# Editing a nanobody against a Sphingopyxis DUF4180 protein

The target is a DUF4180 domain-containing protein from Sphingopyxis, and the sequence used here may represent one domain of it.

Target sequence: MTPSHSYHLMDTDGPILAREGDTNDFLSAAWENSATWLAVPRERLAADFFHLPTGLLGAVAQKFQNYNVGLAILGDIEGEKAASKAFRDFVYETNQRRALWFVANETAFREKLDAQN

The binder is a nanobody (VHH), numbered sequentially along its chain, without an antibody numbering scheme.

Starting nanobody: EVQLVESGGGLVQPGGSLRLSCAASGRTDSPSSLGWYRQAPGKGRELVAGIMTEGGITGYADSVKGRFTISRDNAKNTLYLQMNSLRPEDTAVYYCAFPYRLRGTSRPKYRTYWGQGTLVTVSS

This is the structural model for those sequences.
Amino acid sequence: MTPSHSYHLMDTDGPILAREGDTNDFLSAAWENSATWLAVPRERLAADFFHLPTGLLGAVAQKFQNYNVGLAILGDIEGEKAASKAFRDFVYETNQRRALWFVANETAFREKLDAQN
Amino acid sequence: EVQLVESGGGLVQPGGSLRLSCAASGRTDSPSSLGWYRQAPGKGRELVAGIMTEGGITGYADSVKGRFTISRDNAKNTLYLQMNSLRPEDTAVYYCAFPYRLRGTSRPKYRTYWGQGTLVTVSS
């Protein structure tokens, strides 16, 4: 039987994830809310997250995978995709997988999550 | 009111083992998710291991994977952390956390209860 997934939506206001160490508070929020997925509005993420050469996205994604929590980034990222082919290609590939998603909003996220169940 | 009582901490040499326990009282039901956290001197608090009560899904910090095992006794509302092959960098105060869902909210919200902490010191 496939396990059901639940999620927790982070508030748009709150501390910004700007460094790898900040990820701990986000993972804690997921586990404290009994969530197998954490939905994070992009407003909670520093610009460096979307700039692949910083390594922040990769480090954050690895931590989420270690704790078996899926990560969904909510919001408009068309500017970032237009500015970097590498980022655009990454988003396309990761959205085909089951660990890290970039989606426009909570409704789109729920639809994508429901399709996995 | 929920009370969490942690035990099992202490002083141990590198390579040794400890088993932490966290017993909840004040409620007989278990939250959907349970966790052990630690805070080393000068560092932020870190989720070390978590377990989802439904399905038994576990998650571990990379630094403890393969050495620590989280488990629970549902009948006693008790959470355990078996810590093997301990290293000096595992030295920290360890806390258990039980997040209970609040009633009467349209969006799920949780009240997390924390233990007082139990000190684990790993030194030669």

The site on the target centers on the helical residues Trp31, Glu32 and Asn33 and the loop after them, Ser34 to Thr36. Beside these lie Asn66, Tyr67 and Asn68, where another helix runs into a loop. All structures and effects described here come from calculation, and none has been measured experimentally.

At the start, binder Ser33, Leu47 and Met52 surround target Trp31, while the backbone of binder Leu47, Thr58 and Tyr60 hydrogen-bonds to target Tyr67, Asn68 and Asn66, respectively. In CDR3, Pro99 rests against target Glu32, Tyr110 covers target Asn33 and Ser34, and Arg107 forms a salt bridge with target Glu106. Each design is compared with the working design, the best one up to that point.

## G59R

G59R reduces predicted binding. Binder Gly59, in CDR2, lies in light contact with target Trp31, Asn66, Tyr67 and Asn68, between two residues that make backbone hydrogen bonds. With arginine there, the calculation cannot place the nanobody reliably. A long side chain probably has no room where the chains approach so closely, and the starting design stays.

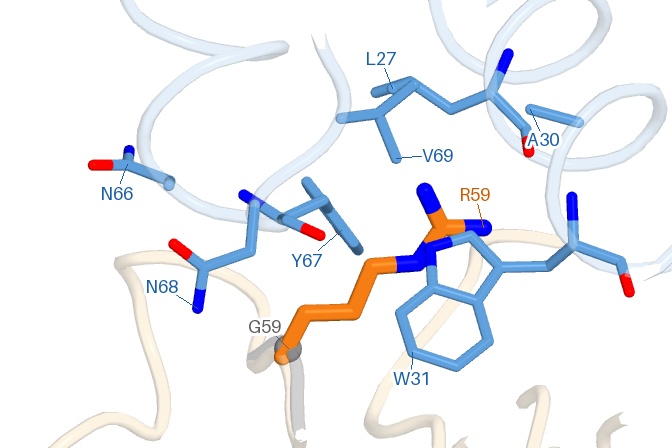
G59R laid onto the earlier design's pose near target Trp31, Asn66, Tyr67 and Asn68, with the old side chain gray, the new one orange and the target's residues blue. The close-ups each come from a single predicted structure, whose polar contacts are dashed; the discussion ignores those that don't recur across predictions.

## G59D

G59D is disfavored by the calculation. Aspartate is shorter than arginine and opposite in charge, yet it too leaves the binding mode uncertain. Since both charges fare poorly, the likely problem is fitting a side chain, particularly a charged one, against target Trp31 and Tyr67. Gly59 is retained.

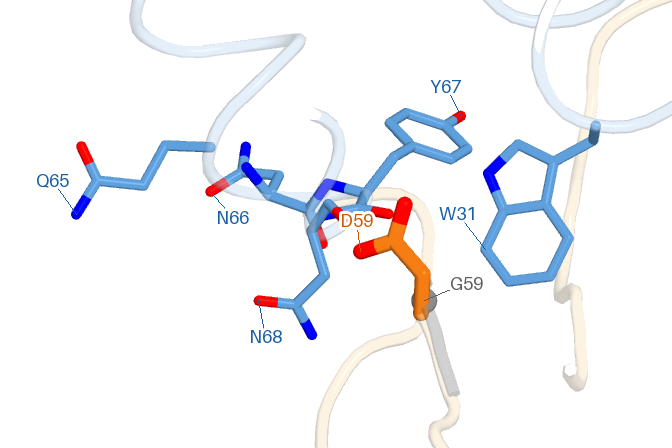
G59D laid onto the earlier design's pose beside target Trp31, Asn66, Tyr67 and Asn68.

## L34M

With L34M, the modelled interface improves. Binder Leu34, in CDR1, only grazes target Trp31, and methionine has no consistent contact with the target, while binder Ser33 loses its packing against target Ser34. These contacts do not explain the gain, though the flexible methionine may settle better within the nanobody. L34M enters the working design.

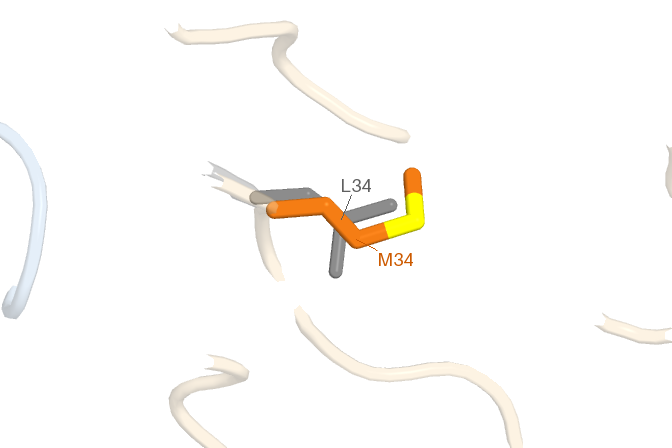
L34M, with no target residue close enough to be drawn.

## P99S

P99S makes the modelled interaction much stronger. Proline at this CDR3 position lies against target Glu32 but cannot donate a hydrogen bond. Serine keeps the contact and bonds to the Glu32 backbone, a good use for a small hydroxyl at the end of a helix, where carbonyls are often exposed.

The neighborhood tightens too: the binder Met34 backbone now bonds to target Trp31, binder Ser33 regains target Ser34, and binder Met52 reaches target Thr36. Serine appears to let all three loops seat more closely, and the edit is carried forward.

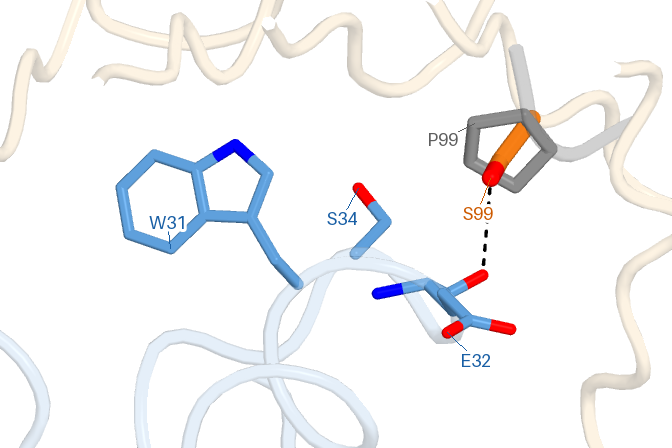
P99S with target Trp31, Glu32 and Ser34.

## Y110S

Predicted affinity is lower with Y110S. The ring of binder Tyr110, in CDR3, covers target Asn33 and Ser34, whereas serine reaches only Asn33, to which its backbone makes a hydrogen bond. Binder Ser32 gains a bond to target Ser34, but the one from binder Met34 to target Trp31 disappears. The new polar contacts apparently cannot replace a broad ring, so Tyr110 stays.

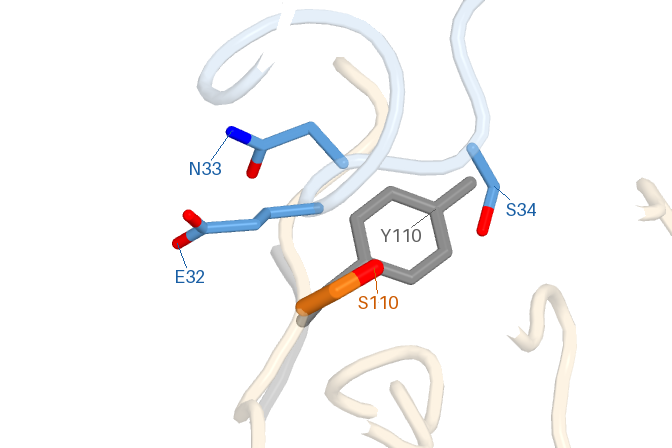
Y110S beside target Glu32, Asn33 and Ser34.

## E54D

E54D leaves predicted binding essentially unchanged. Binder Glu54, in CDR2, just brushes target Ser4, and the shorter aspartate loses even that, while binder Asp62 picks up a contact with target Asn66. The position seems too peripheral for its length to matter, and the edit is not kept.

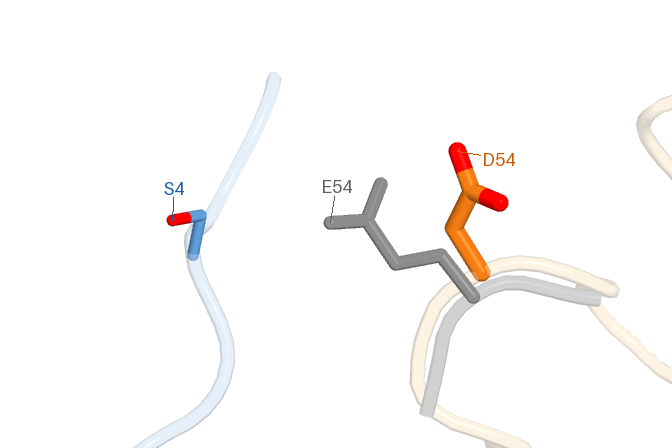
E54D near target Ser4.

## S33A + M34S

The modelled interface deteriorates sharply with S33A + M34S. At binder position 33, alanine still touches target Ser34 but lacks the hydroxyl that bonded to the target Trp31 backbone. At binder position 34, serine makes only slight contact with Trp31, and the backbone hydrogen bond is gone. CDR1 thus loses its polar hold on the tryptophan, although the cost cannot be divided between the edits. Both are dropped.

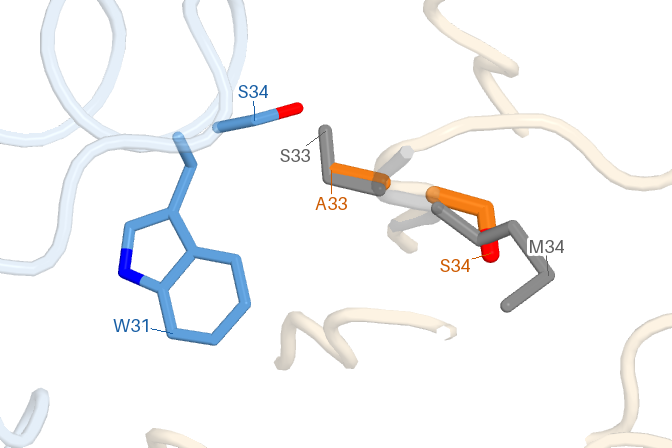
S33A + M34S with target Trp31 and Ser34.

## M34V + G59M

M34V + G59M is strongly disfavored by the calculation. Binder Val34 loses the backbone bond to target Trp31, while binder Met59 presses against target Trp31 and Tyr67, which glycine only skimmed. Methionine ordinarily suits aromatic neighbors, but here it may hold the chains apart, or the branched valine may disturb CDR1. Neither edit is isolated, and neither is kept.

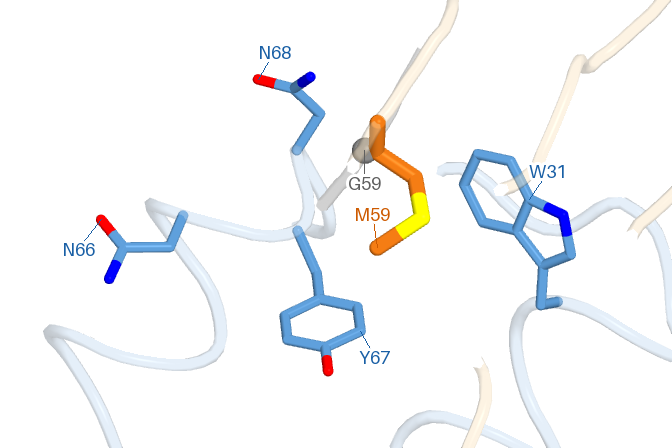
G59M against target Trp31, Asn66, Tyr67 and Asn68.

## T53I + R103P

Predicted binding is improved by T53I + R103P. Neither position, 53 in CDR2 or 103 in CDR3, contacts the target consistently before or after. The visible gain is that binder Ile57 now leans on target Trp31. The effect is presumably indirect, with isoleucine perhaps adjusting CDR2 or proline stiffening CDR3, and cannot be credited to either alone. Both join the working design.

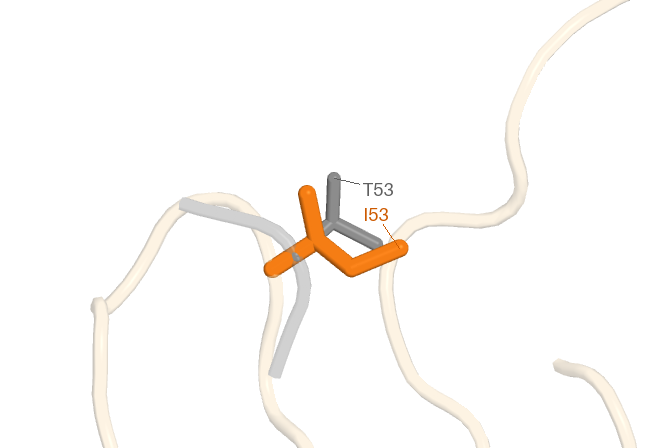
T53I, with no target residue near enough to be drawn.

## M52N + E54A

With M52N + E54A, predicted affinity stays about the same. Binder Met52, in CDR2, spreads across target Trp31, Ser34, Ala35 and Thr36. Asparagine keeps the packing with Trp31 and Ser34 and hydrogen-bonds to the backbone of Ser34 and Ala35, while binder Ala54 only skims target Pro3 and Ser4. Binder Ser33 gains a bond to target Ser34 as binder Ser32 loses one. This looks like an even trade of packing for polar contact, and the working design stands.

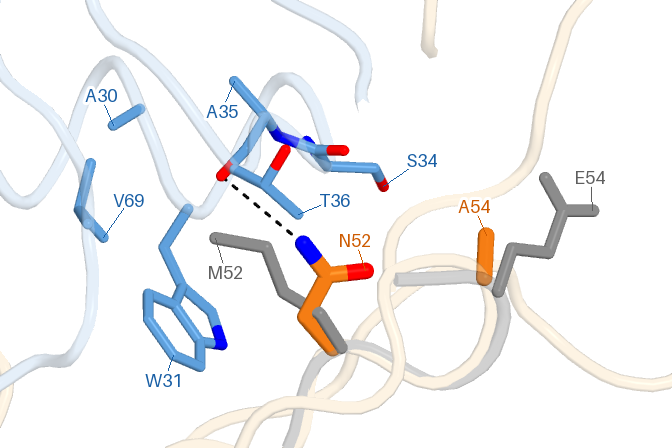
M52N + E54A, with target Trp31, Ser34, Ala35 and Thr36 among the residues drawn.

## S99L

S99L greatly reduces predicted binding. Leucine still touches target Glu32 but cannot reproduce the serine's bond to its backbone. CDR1 suffers as well: binder Ser32 and Ser33 lose contacts with target Ser34, and binder Met34 loses its bond to target Trp31. New bonds from binder Ala61 and Asp62 to target Tyr67 and Asn66 do not compensate. The extra bulk probably pushes this side of the interface open, and Ser99 is retained.

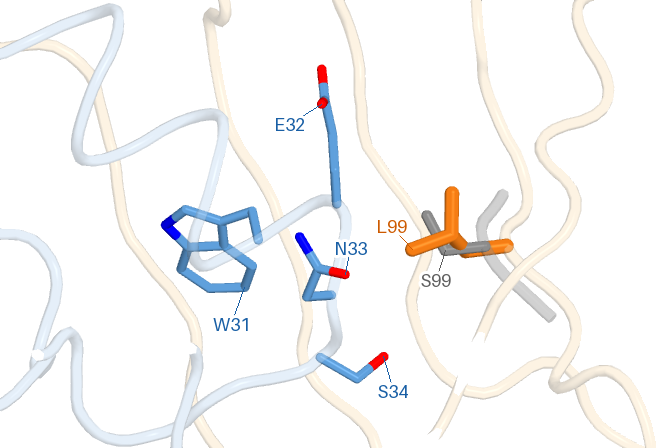
S99L beside target Trp31, Glu32, Asn33 and Ser34.

## Y110F

Y110F makes no appreciable difference to the modelled interaction. Phenylalanine covers target Asn33 and Ser34 as tyrosine does, and binder Lys65 adds a bond to the target Asn66 backbone. Taken with Y110S, this suggests that the ring matters and its hydroxyl is dispensable. The working design keeps tyrosine.

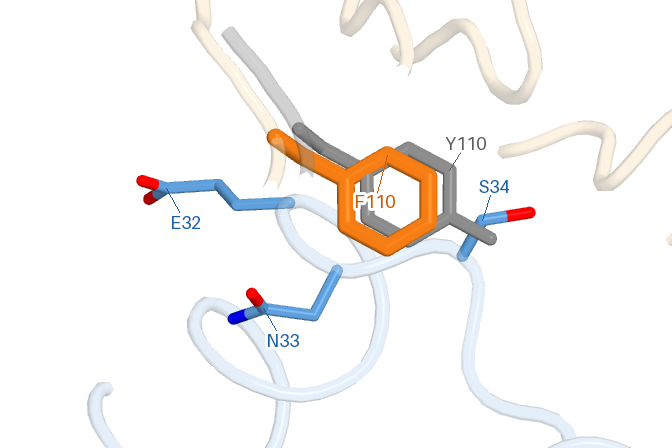
Y110F over target Glu32, Asn33 and Ser34.

## S33D + G59P

Predicted affinity is far lower with S33D + G59P, and no dependable arrangement of the complex emerges. Aspartate would put a negative charge where binder Ser33 bonds to the target Trp31 backbone. Proline would constrain the binder backbone at position 59, facing target Asn66 and Tyr67. Either could be responsible, and both are discarded.

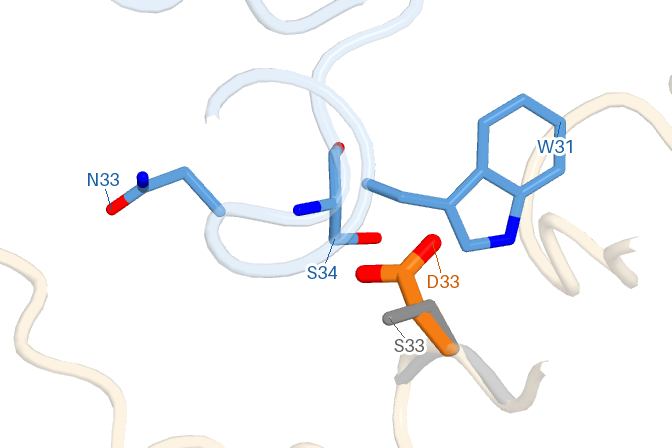
S33D laid onto the earlier design's pose near target Trp31, Asn33 and Ser34.

## M34F + G50L

M34F + G50L makes the modelled interaction much weaker. Binder Gly50, in CDR2, scarcely meets target Trp31; leucine contacts both Trp31 and Tyr67, and binder Ser33 and Tyr37 also gain packing against Trp31. However, binder Phe34 lacks the backbone bond to Trp31, binder Ser32 and Ser33 lose contacts with target Ser34, and binder Met52 leaves target Thr36. The added bulk, from one edit or both, seems to shift the nanobody off the target loop. Neither is kept.

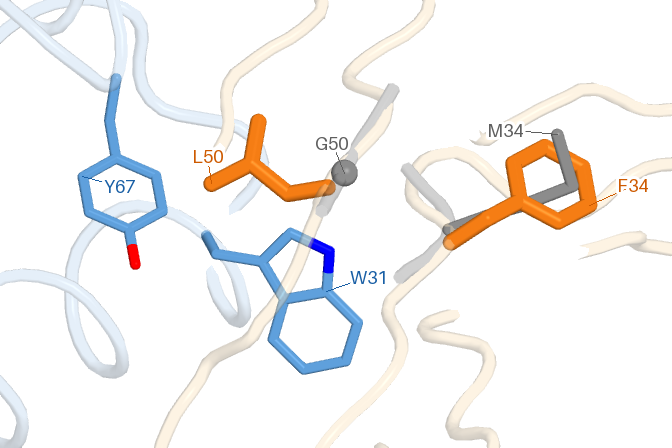
M34F + G50L with target Trp31 and Tyr67.

## I57M

With I57M, the modelled interface deteriorates markedly. Binder Ile57, in CDR2, sits against target Trp31 and Asn68. Methionine keeps both and extends to target Thr36, but the backbone bond from binder Met34 to Trp31 is lost. The contacts only partly explain so large a drop; the compact, branched isoleucine may brace the tryptophan better than a flexible chain can. Ile57 stays.

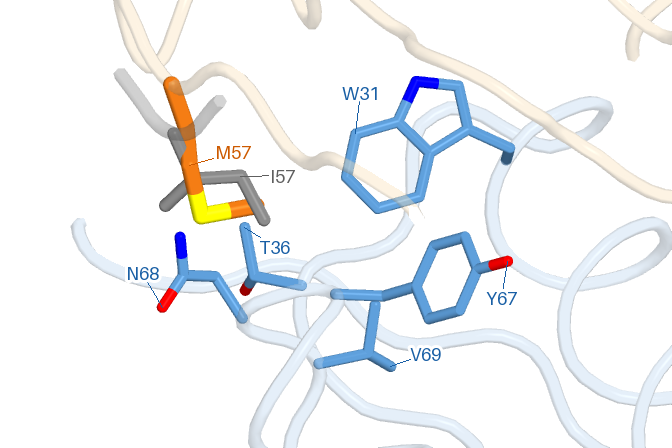
I57M among target Trp31, Thr36, Tyr67, Asn68 and Val69.

## M52N + S99T

M52N + S99T is disfavored by the calculation. Binder Asn52 again bonds to the backbone of target Ser34 and Ala35, now with a further bond to Ser34. Binder Thr99 touches target Glu32 but, despite its hydroxyl, misses the backbone bond. Because M52N was tolerated alongside E54A, threonine is the likelier cause, perhaps because its methyl group misorients the hydroxyl, though it is not tested alone. The pair is dropped.

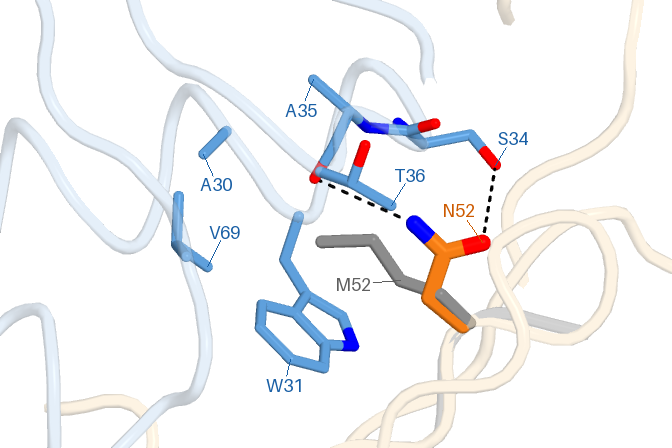
M52N beside target Trp31, Ser34, Ala35 and Thr36.

## M52R

Predicted binding is reduced by M52R. Arginine covers the same target residues as methionine and adds bonds to the backbone of target Ala35 and Asn68, while binder Ala61 and Asp62 gain contacts with target Tyr67 and Asn66. Against that, binder Met34 loses its bond to target Trp31 and binder Ile57 its packing there. Unlike the smaller, neutral asparagine, arginine may crowd the residues around the tryptophan. Met52 remains.

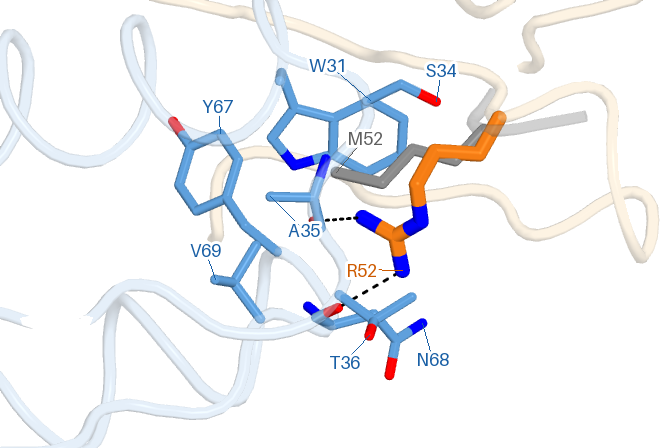
M52R with target Trp31, Ser34, Ala35, Thr36 and Asn68.

## S99D + R107N

S99D + R107N lowers predicted affinity steeply and leaves the nanobody's placement unresolved. Aspartate would bring a negative charge up to target Glu32 and remove the hydroxyl that bonds to its backbone. Asparagine would give up the salt bridge from binder Arg107 to target Glu106, although it would also relieve the like-charge approach to target Arg110. The two effects cannot be separated, and neither edit is adopted.

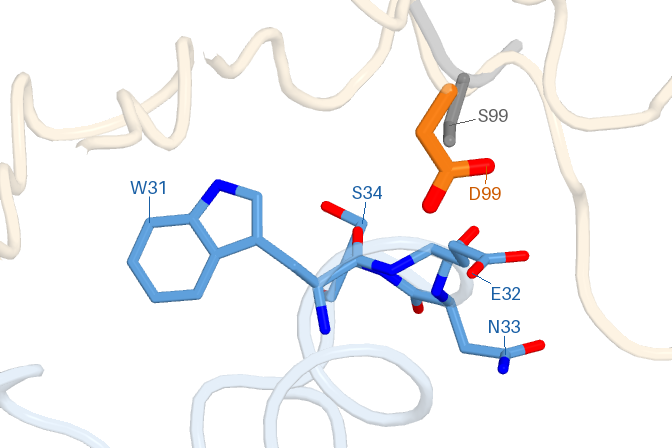
S99D laid onto the earlier design's pose beside target Trp31, Glu32, Asn33 and Ser34.

## The resulting design

The best design overall carries L34M + T53I + P99S + R103P. Its predicted binding is much improved over the start, and its interface is modelled with confidence.

Final nanobody: EVQLVESGGGLVQPGGSLRLSCAASGRTDSPSSMGWYRQAPGKGRELVAGIMIEGGITGYADSVKGRFTISRDNAKNTLYLQMNSLRPEDTAVYYCAFSYRLPGTSRPKYRTYWGQGTLVTVSS

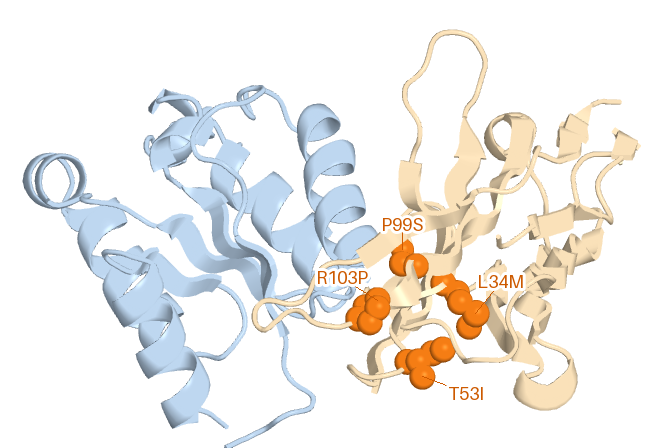
The whole final complex, with the target pale blue, the binder pale orange and the side chains that differ from the start as orange spheres.

## What this target wants from a binder

The predictions favor a close fit around target Trp31 and hydrogen bonds to the nearby backbone. Binder position 99 is the clearest case: serine, small and able to bond to the target Glu32 backbone, outperforms proline and leucine. In CDR1, the favored arrangement has Ser33 and the Met34 backbone bonded to Trp31, and the Met34 bond is missing in many designs with lower predicted affinity.

Binder Leu47, Met52 and Ile57 supply hydrophobic packing around the tryptophan. Isoleucine is preferred to methionine at 57, and position 52 appears to accept asparagine but disfavors arginine. Position 110 is best served by an aromatic ring, tyrosine or phenylalanine, over target Asn33 and Ser34. Binder Leu47, Thr58 and Tyr60 hold target Asn66 to Asn68 through backbone bonds, and Arg107 pairs with target Glu106, though these contributions are not tested individually. Ile53 and Pro103 are favored as a pair, apparently indirectly, while position 54 seems permissive.

The calculations argue against replacing binder Gly59 and against bulk at 99. Less certainly, because those edits came in pairs, they also discourage filling position 50 or putting an acid at 33 or 99. Extra contacts are not enough to raise predicted affinity when they come at the cost of the fit along target Trp31 to Ser34.